Biochemist: The target is tetracenomycin polyketide synthesis protein TcmI, from Thermomonosporaceae: MSRTLIVAKMDRDNADEVKRIFAESDNSELPHLLGVRERRLYRFHDLYFHSIESDESLAAPLAEVRENPLWIDINSRLSGLISAYDPQTWRSPRDAMAEEFYLWRPSR

The starting nanobody, numbered sequentially along its chain: QVQLVESGGGLVQPGRSLRLSCAASGYIGSNPNMAWYRQAPGKQRELVASINRPGSKDYADSVKGRFTISRDNGKNTVYLQMNSLKPEDTAVYYCNVLFGWYWGQGTQVTVSS

Co-folded model of the target and the binder:
Amino acid sequence: MSRTLIVAKMDRDNADEVKRIFAESDNSELPHLLGVRERRLYRFHDLYFHSIESDESLAAPLAEVRENPLWIDINSRLSGLISAYDPQTWRSPRDAMAEEFYLWRPSR
Amino acid sequence: QVQLVESGGGLVQPGRSLRLSCAASGYIGSNPNMAWYRQAPGKQRELVASINRPGSKDYADSVKGRFTISRDNGKNTVYLQMNSLKPEDTAVYYCNVLFGWYWGQGTQVTVSS
């Protein structure tokens, strides 16, 4: 079980359209191909947070779907609605992934 | 398969202009993010310009007012018009689509007397 947190910029008014795009994509086979178990989208001012719970790290599944139209389509549709947190430092999708620096669980 | 081919690089004198083109083949969606990056020797690759949607363009501060990104509405082609070139613009210029997922092989731009 793996968690990924994506952080980016989003105009507050884009949330409904982003929600609709993900709802349509999540109704396809794409989340199954990526091993996604849960998706949560959060808005805070002009910030966008995307939490993903998956069977394993997304790195290998994402490499496998690189040429899949479903993957390309959702990224293309999101292009004008979500943007890099800092465009000047953005070099790859990995730059949107937050680093986990603390985890606590009861009774482990 | 997504393939990106850059063209239009070359050797030019300071103050002159170049126009770079990047043609994408394969499926990249209906309105993908497209961008130009550059890498000078010994430096990290940096964003030069990006275009997310018609009218949504970003530029590095160092190129604002001199460079213009545009795209062909009917084709998967992005352009970079580079005016008033300076020696500091010397780099390999890379085309990118879908926020860093796909890259071209690059085209050299050299601005020198």
């Amino acid at each position: 079980m793996s968690r990924t947190l994506i952080v980016a910029k989003m105009d507050r008014d884009n949330a409904d359209e982003v929600k609709r795009i993900f709802a349509e994509s999540d109704n396809s086979e794409l989340p199954h191909l990526l091993g996604v178990r849960e998706r949560r989208l959060y808005r805070f001012h002009d910030l966008y947070f995307h939490s993903i719970e998956s069977d394993e790290s997304l790195a290998a599944p994402l490499a496998e779907v690189r040429e899949n139209p479903l993957w390309i389509d959702i990224n293309s549709r999101l292009s004008g609605l979500i943007s890099a947190y800092d465009p000047q430092t953005w070099r790859s999708p990995r730059d949107a992934m937050a680093e986990e620096f603390y985890l606590w669980r009861p009774s482990r | 398969q997504v393939q990106l081919v850059e063209s239009g690089g070359g050797l030019v004198q300071p103050g002159r202009s170049l126009r770079l083109s990047c043609a994408a083949s394969g499926y990249i969606g209906s309105n993908p993010n497209m961008a130009w990056y550059r890498q000078a020797p010994g430096k990290q690759r940096e964003l030069v310009a990006s275009i997310n949607r018609p009218g949504s363009k970003d530029y590095a501060d160092s190129v604002k007012g001199r460079f213009t990104i545009s795209r062909d509405n009917g084709k998967n082609t992005v352009y970079l018009q580079m005016n008033s070139l300076k020696p500091e613009d010397t780099a390999v210029y890379y085309c990118n689509v879908l926020f860093g997922w796909y890259w071209g092989q690059g085209t050299q731009v050299t601005v020198s007397s």

Structural biologist: Every structure and binding effect here is computed rather than measured.

Biochemist: What does Ile28Leu do in the nanobody's CDR1?

Structural biologist: Ile28 only grazes the target's Ile72 and Ser76. Predicted affinity is essentially unchanged. Leu28 hydrogen-bonds to Ser76 through its backbone, to no evident benefit, so the starting design remains the template.

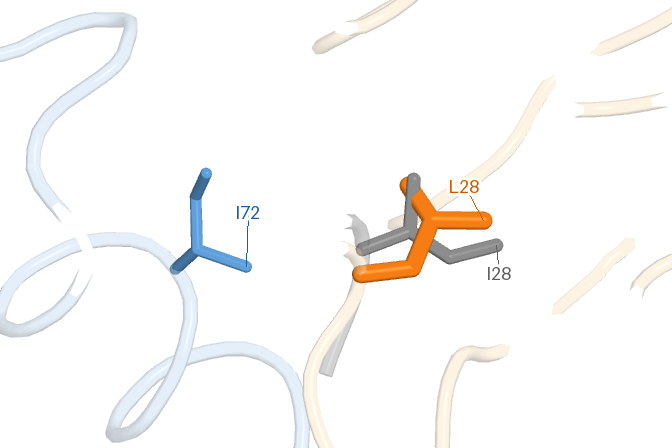
Ile28Leu beside target Ile72, with the old side chain gray, the new one orange and target residues blue. Only one of the repeated predictions is pictured each time, with dashes for its possible hydrogen bonds; the description keeps to bonds found in a majority of the models.

Biochemist: And Tyr102Phe, in CDR3?

Structural biologist: Tyr102 rests against the target's Arg66 and hydrogen-bonds to its backbone. The variant comes out ahead in the prediction and becomes the template. Without the hydroxyl, the ring packs against Arg66, Glu67 and Ile72, while the nanobody's Trp101 engages Arg66 further. That packing probably outweighs the lost bond.

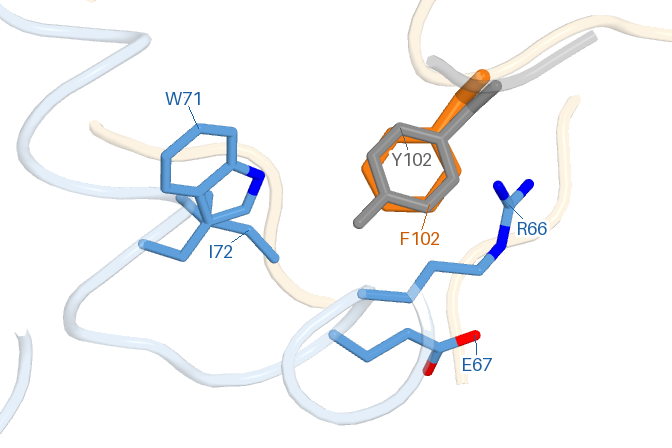
Tyr102Phe with target Arg66, Glu67 and Ile72.

Biochemist: What about Gly29Tyr + Ser30Asp + Phe99Ile + Gly100Ala?

Structural biologist: Both glycines only brush the target. Ser30's backbone bonds to target Ser76, while Phe99 lies against target Ser79 and Trp90, making a backbone hydrogen bond to the latter. Predicted affinity falls sharply. No reliable binding arrangement emerges, and no single mutation can be blamed.

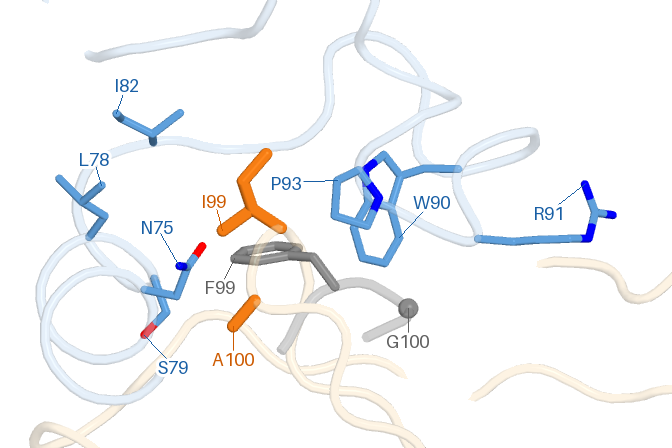
Phe99Ile + Gly100Ala near target Ser79, Trp90 and Pro93.

Biochemist: How does Trp101Ile + Phe102Val fare?

Structural biologist: Trp101 spans the target's Leu62, Arg66, Trp71 and Pro93, beside Phe102 on Arg66, Glu67 and Ile72. The pair is predicted to destabilize the complex greatly. The nanobody's placement becomes uncertain, perhaps because small branched side chains cannot cover what two rings did.

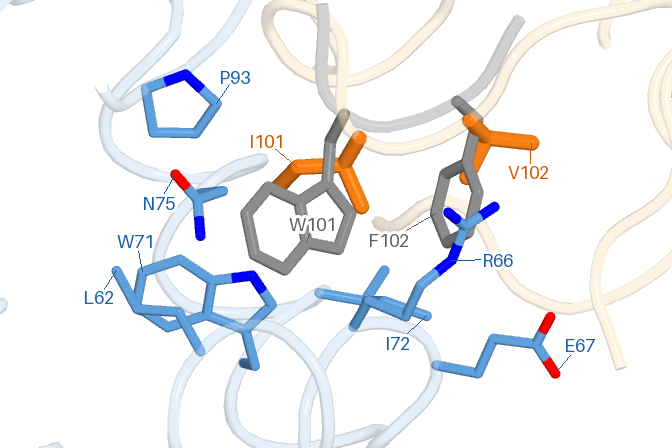
Trp101Ile + Phe102Val with target Leu62, Arg66, Trp71 and Ile72.

Biochemist: Back in CDR1, Ile28Thr + Asn31Lys?

Structural biologist: Ile28 is peripheral, and Asn31's backbone bonds to the target's Ser76. This variant is far inferior by the score. Thr28 hydrogen-bonds to target Asp73, but Lys31 finds no lasting partner and the nanobody's Tyr27 loses its contacts with Pro69 and Asp73, suggesting a disturbed loop.

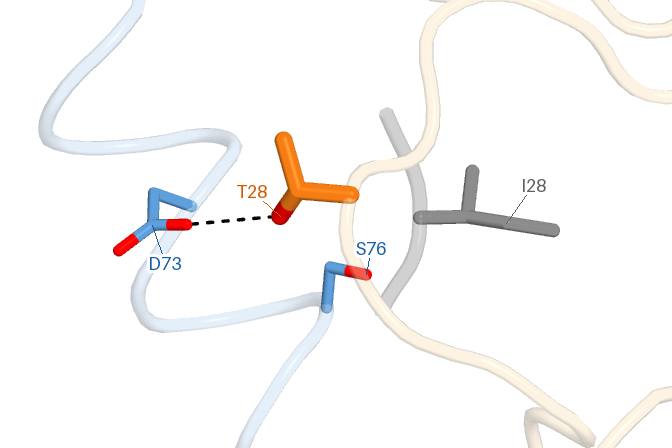
Ile28Thr near target Asp73 and Ser76, with the old binder overlaid on the new pose.

Biochemist: And Ile28Phe + Trp101Met?

Structural biologist: That pairs the lightly engaged Ile28 with the tryptophan covering target Leu62, Trp71 and Pro93. Predicted affinity falls. Phe28 remains marginal, while Met101 packs against Trp71 and Asn75 but misses Leu62 and Pro93. A flexible chain probably replaces the broad indole only partly.

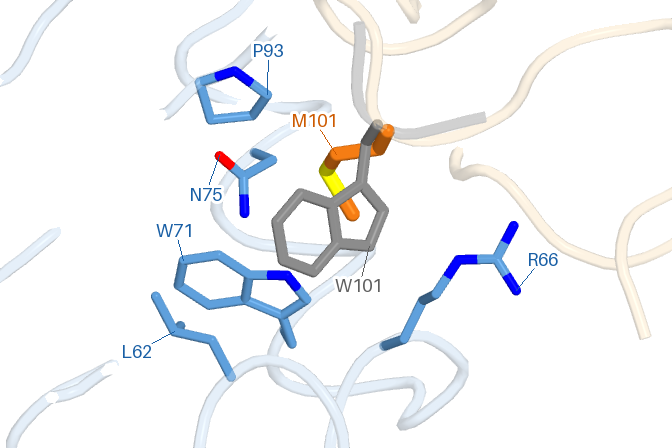
Trp101Met with target Leu62, Trp71, Asn75 and Pro93.

Biochemist: Suppose the tryptophan moves along, with Trp101Ile + Phe102Trp?

Structural biologist: The template's two rings share the target's Arg66 and cover the surface from Leu62 to Ile72. The variant comes out far behind in the prediction. Ile101 keeps only a backbone bond to Arg66, and Trp102 packs against that residue alone, apparently leaving the hydrophobic patch uncovered.

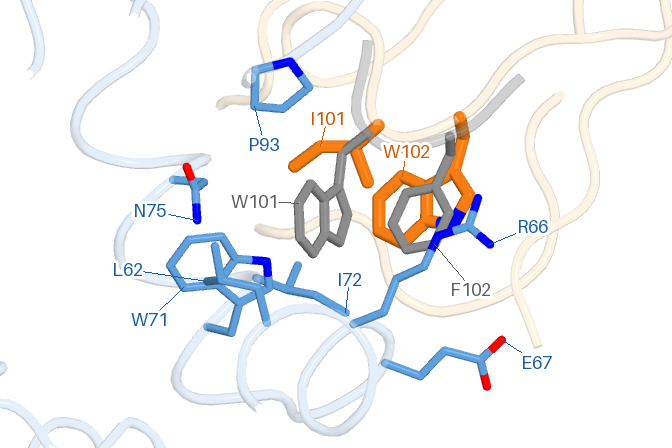
Trp101Ile + Phe102Trp with target Leu62, Arg66 and Trp71.

Biochemist: What happens with Phe99Ile + Phe102Val?

Structural biologist: Phe99 sits on the target's Ser79 and Trp90, and Phe102 on Arg66, Glu67 and Ile72. Predicted affinity drops steeply. No dependable pose is found. Both replacements branch at the beta carbon, which might suit this loop poorly, but neither is tested alone.

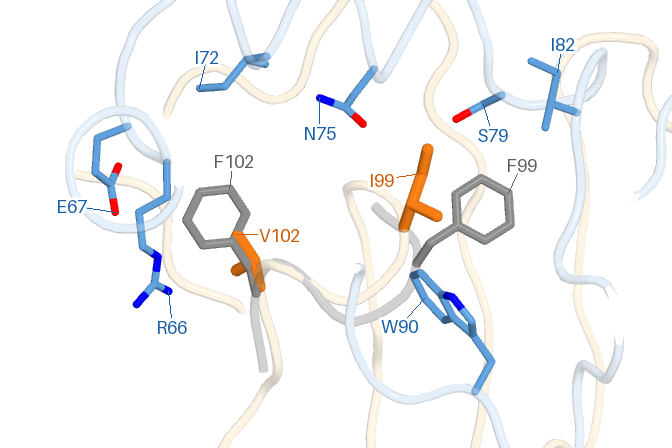
Phe99Ile + Phe102Val with target Arg66, Ile72, Ser79 and Trp90.

Biochemist: And Tyr27Leu by itself?

Structural biologist: Tyr27, in CDR1, lies against the target's Pro69, Ile72 and Asp73, hydrogen-bonding to the aspartate. The mutation is predicted to destabilize the complex strongly. Leu27 merely skims target Ser76, and the nanobody's Ser30 and Asn31 lose their backbone bonds to that serine. The tyrosine may help position the loop.

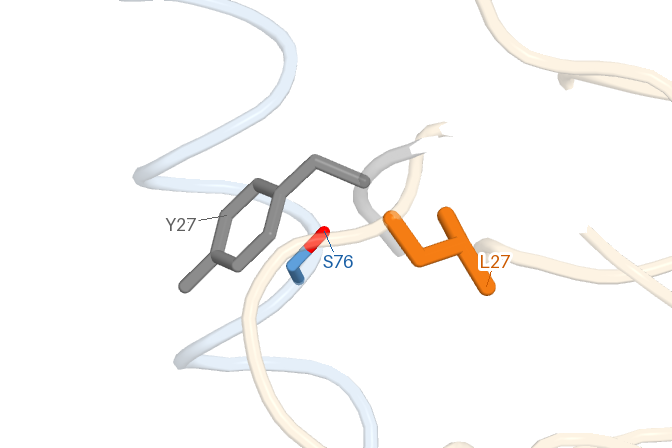
Tyr27Leu near target Ser76, with the old binder overlaid on the new pose.

Biochemist: What of Leu98Gly + Phe99Ala, in CDR3?

Structural biologist: Leu98 packs against the target's helical Ile72, Asn75 and Ser76, and Phe99 against Ser79 and Trp90. By the score, the variant is much inferior. Gly98 makes just a backbone bond to Asn75, and Ala99 hardly reaches the target. Framework contacts with target Pro87, Trp90 and Arg91 also vanish, so this bulk probably helps seat the nanobody.

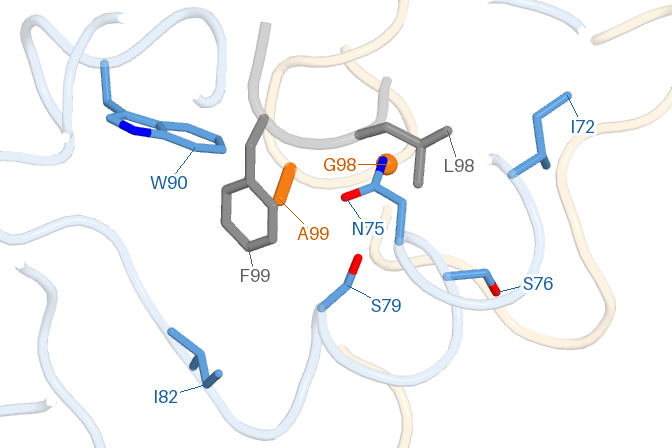
Leu98Gly + Phe99Ala with target Asn75, Ser76, Ser79 and Trp90.

Biochemist: And Trp101Ala + Phe102Trp?

Structural biologist: Trp101 reaches the target's Leu62, Trp71 and Pro93, and Phe102 reaches Ile72. Here predicted affinity falls a long way. Ala101 retains Trp71 and the backbone bond to Arg66, while Trp102 meets Arg66 and Glu67. Again, a larger neighbor seems unable to replace the indole at 101.

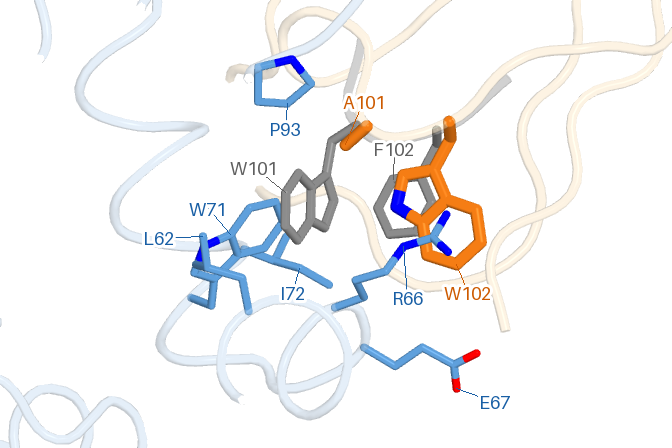
Trp101Ala + Phe102Trp with target Arg66, Glu67 and Trp71.

Biochemist: How about Asn52Asp + Trp101Leu?

Structural biologist: Asn52, in CDR2, brushes the target's Ser79 and Gly80, while Trp101 fills the patch around Trp71. The pair comes out behind in the prediction. Asp52 packs against Gly80, but Leu101 keeps only the backbone bond to Arg66. Hydrophobicity without the ring's breadth seems insufficient.

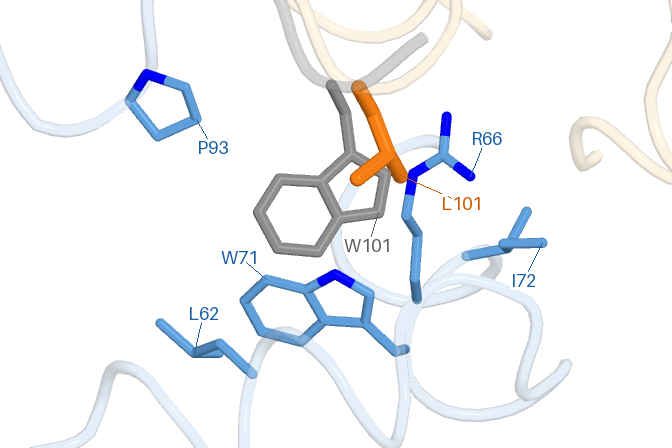
Trp101Leu with target Leu62, Arg66, Trp71 and Pro93.

Biochemist: What does Leu98Trp do?

Structural biologist: Leu98 rests on the target's Ile72, Asn75 and Ser76. The prediction puts this variant far behind. Trp98 trades Ile72 for Ser79, while the nanobody's Asn33 and Phe99 lose contacts with that serine. The large ring probably crowds out its neighbors.

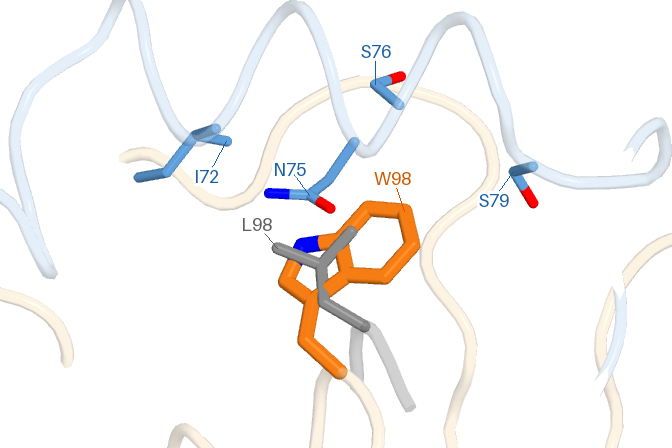
Leu98Trp with target Ile72, Asn75, Ser76 and Ser79.

Biochemist: And Asn52Tyr + Leu98Met + Phe99Leu + Phe102Tyr?

Structural biologist: Asn52 is barely engaged, Leu98 and Phe99 line the target from Ile72 to Ser79 and Trp90, and Phe102 covers Arg66, Glu67 and Ile72. Predicted affinity rises, making this the template. Tyr52 reaches target Ser83, Met98 stays on Asn75 and Ser76, Leu99 keeps Ser79 and the Trp90 backbone bond, and Tyr102 regains its bond to Arg66. The nanobody's Arg53 also forms a salt bridge with target Glu17. Wider CDR2 contact may help, though the credit cannot be divided.

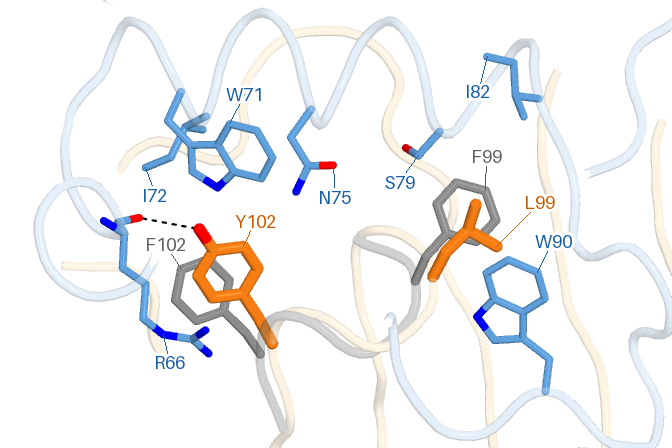
Phe99Leu + Phe102Tyr with target Arg66, Ser79 and Trp90.

Biochemist: What about Gly29Asp + Ser56Lys?

Structural biologist: Gly29 grazes the target's Ile72 and Ser76, and Ser56, in CDR2, has no persistent partner. The variant is superior by the score and becomes the template. Asp29 makes no stable contact and Lys56 only brushes target Ser83, so any benefit looks indirect. The nanobody's Ser30 gains packing against Arg77 and Tyr52 bonds to the backbone of Ala84, although Tyr27 loses Pro69 and Asp73.

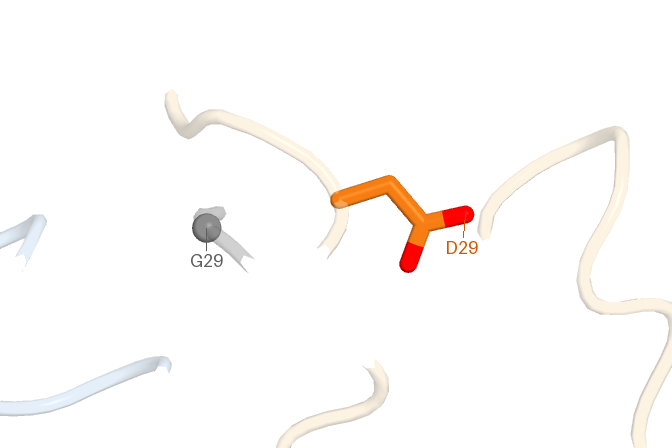
Gly29Asp, with the old binder overlaid on the new pose and no target residue near enough to draw.

Biochemist: And Ser30Asn + Tyr102Arg?

Structural biologist: Ser30 touches the target's Ser76 and Arg77, while Tyr102 packs against and bonds to Arg66. These mutations are predicted to destabilize the complex severely. Asn30 keeps both partners. Arg102 forms a salt bridge with target Glu67 but brings positive charge close to Arg66, so repulsion and the missing ring are plausible causes.

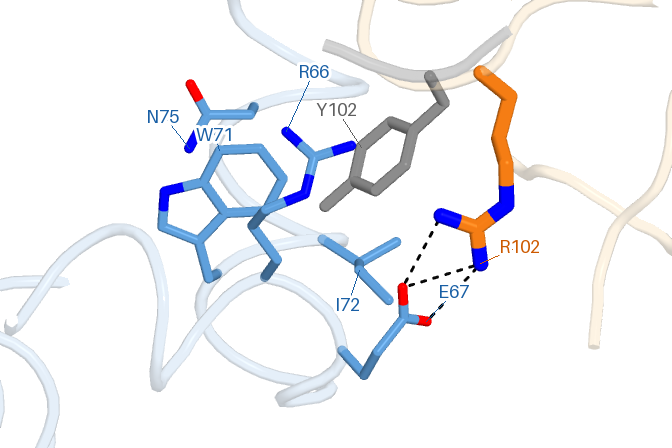
Tyr102Arg with target Arg66 and Glu67.

Biochemist: How does Tyr27Thr + Lys56Tyr + Leu99Tyr + Gly100Phe fare?

Structural biologist: Tyr27, Lys56 and Gly100 touch the target only lightly in this template, while Leu99 sits on target Ser79 and Trp90. Predicted affinity falls markedly. The pose shifts: Tyr99 moves to the target's Ala8, Ile82, Ser83 and Ala84, and Phe100 takes Asn75, Leu78 and Ser79. Thr27's backbone bonds to Ser76, and Tyr56 has no steady partner. Added CDR3 bulk may force the rearrangement.

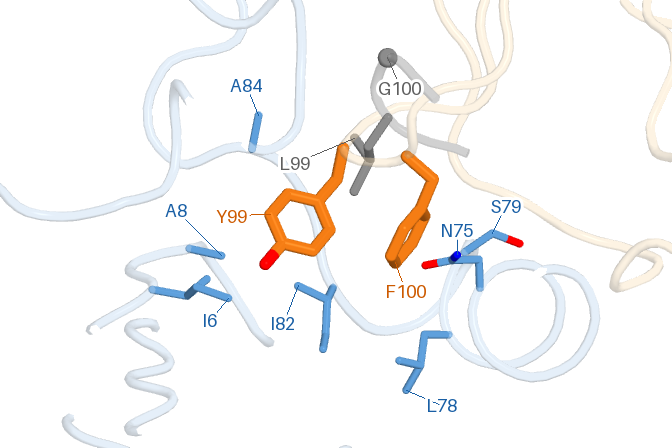
Leu99Tyr + Gly100Phe with target Ala8, Leu78, Ser79 and Ile82.

Biochemist: Which design is best overall?

Structural biologist: The one carrying Gly29Asp + Asn52Tyr + Ser56Lys + Leu98Met + Phe99Leu, with position 102 back to tyrosine. It comes out far ahead of the start in the prediction, with a confidently modelled interface: QVQLVESGGGLVQPGRSLRLSCAASGYIDSNPNMAWYRQAPGKQRELVASIYRPGKKDYADSVKGRFTISRDNGKNTVYLQMNSLKPEDTAVYYCNVMLGWYWGQGTQVTVSS

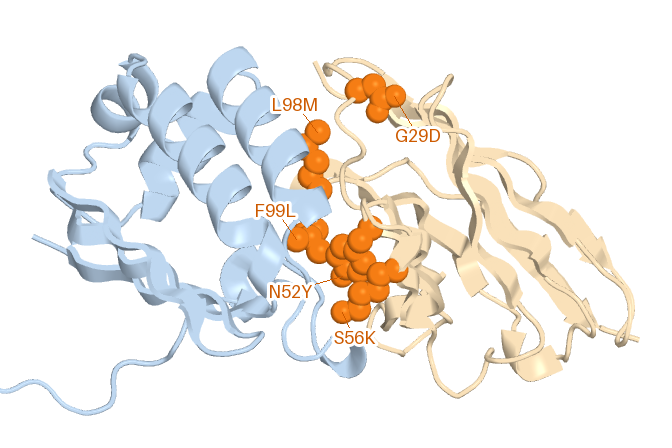
The final complex, with the target pale blue, the binder pale orange and side chains differing from the start as orange spheres.

Biochemist: So what does this target want?

Structural biologist: The predictions favor a CDR3 with tryptophan at 101, covering the target's Leu62, Trp71 and Pro93, and phenylalanine or tyrosine at 102, against Arg66. They favor leucine or methionine at 98, on Asn75 and Ser76, and phenylalanine or leucine at 99, on Ser79 and Trp90, followed by glycine.

Around that core, the best design places Ser30 and Asn33 on the target's Ser76 to Ser79 stretch, Tyr52 by Ser83 and Ala84, and Arg53 opposite Glu17. Its framework residues Tyr37, Gln44, Arg45 and Leu47 hold the target's Pro87, Trp90 and Arg91.

The predictions argue against shrinking Trp101, putting tryptophan at 98, stripping the side chains from 98 and 99, replacing Tyr27, or placing positive charge beside the target's Arg66. Several of these preferences rest on combined mutations, so they remain inferences.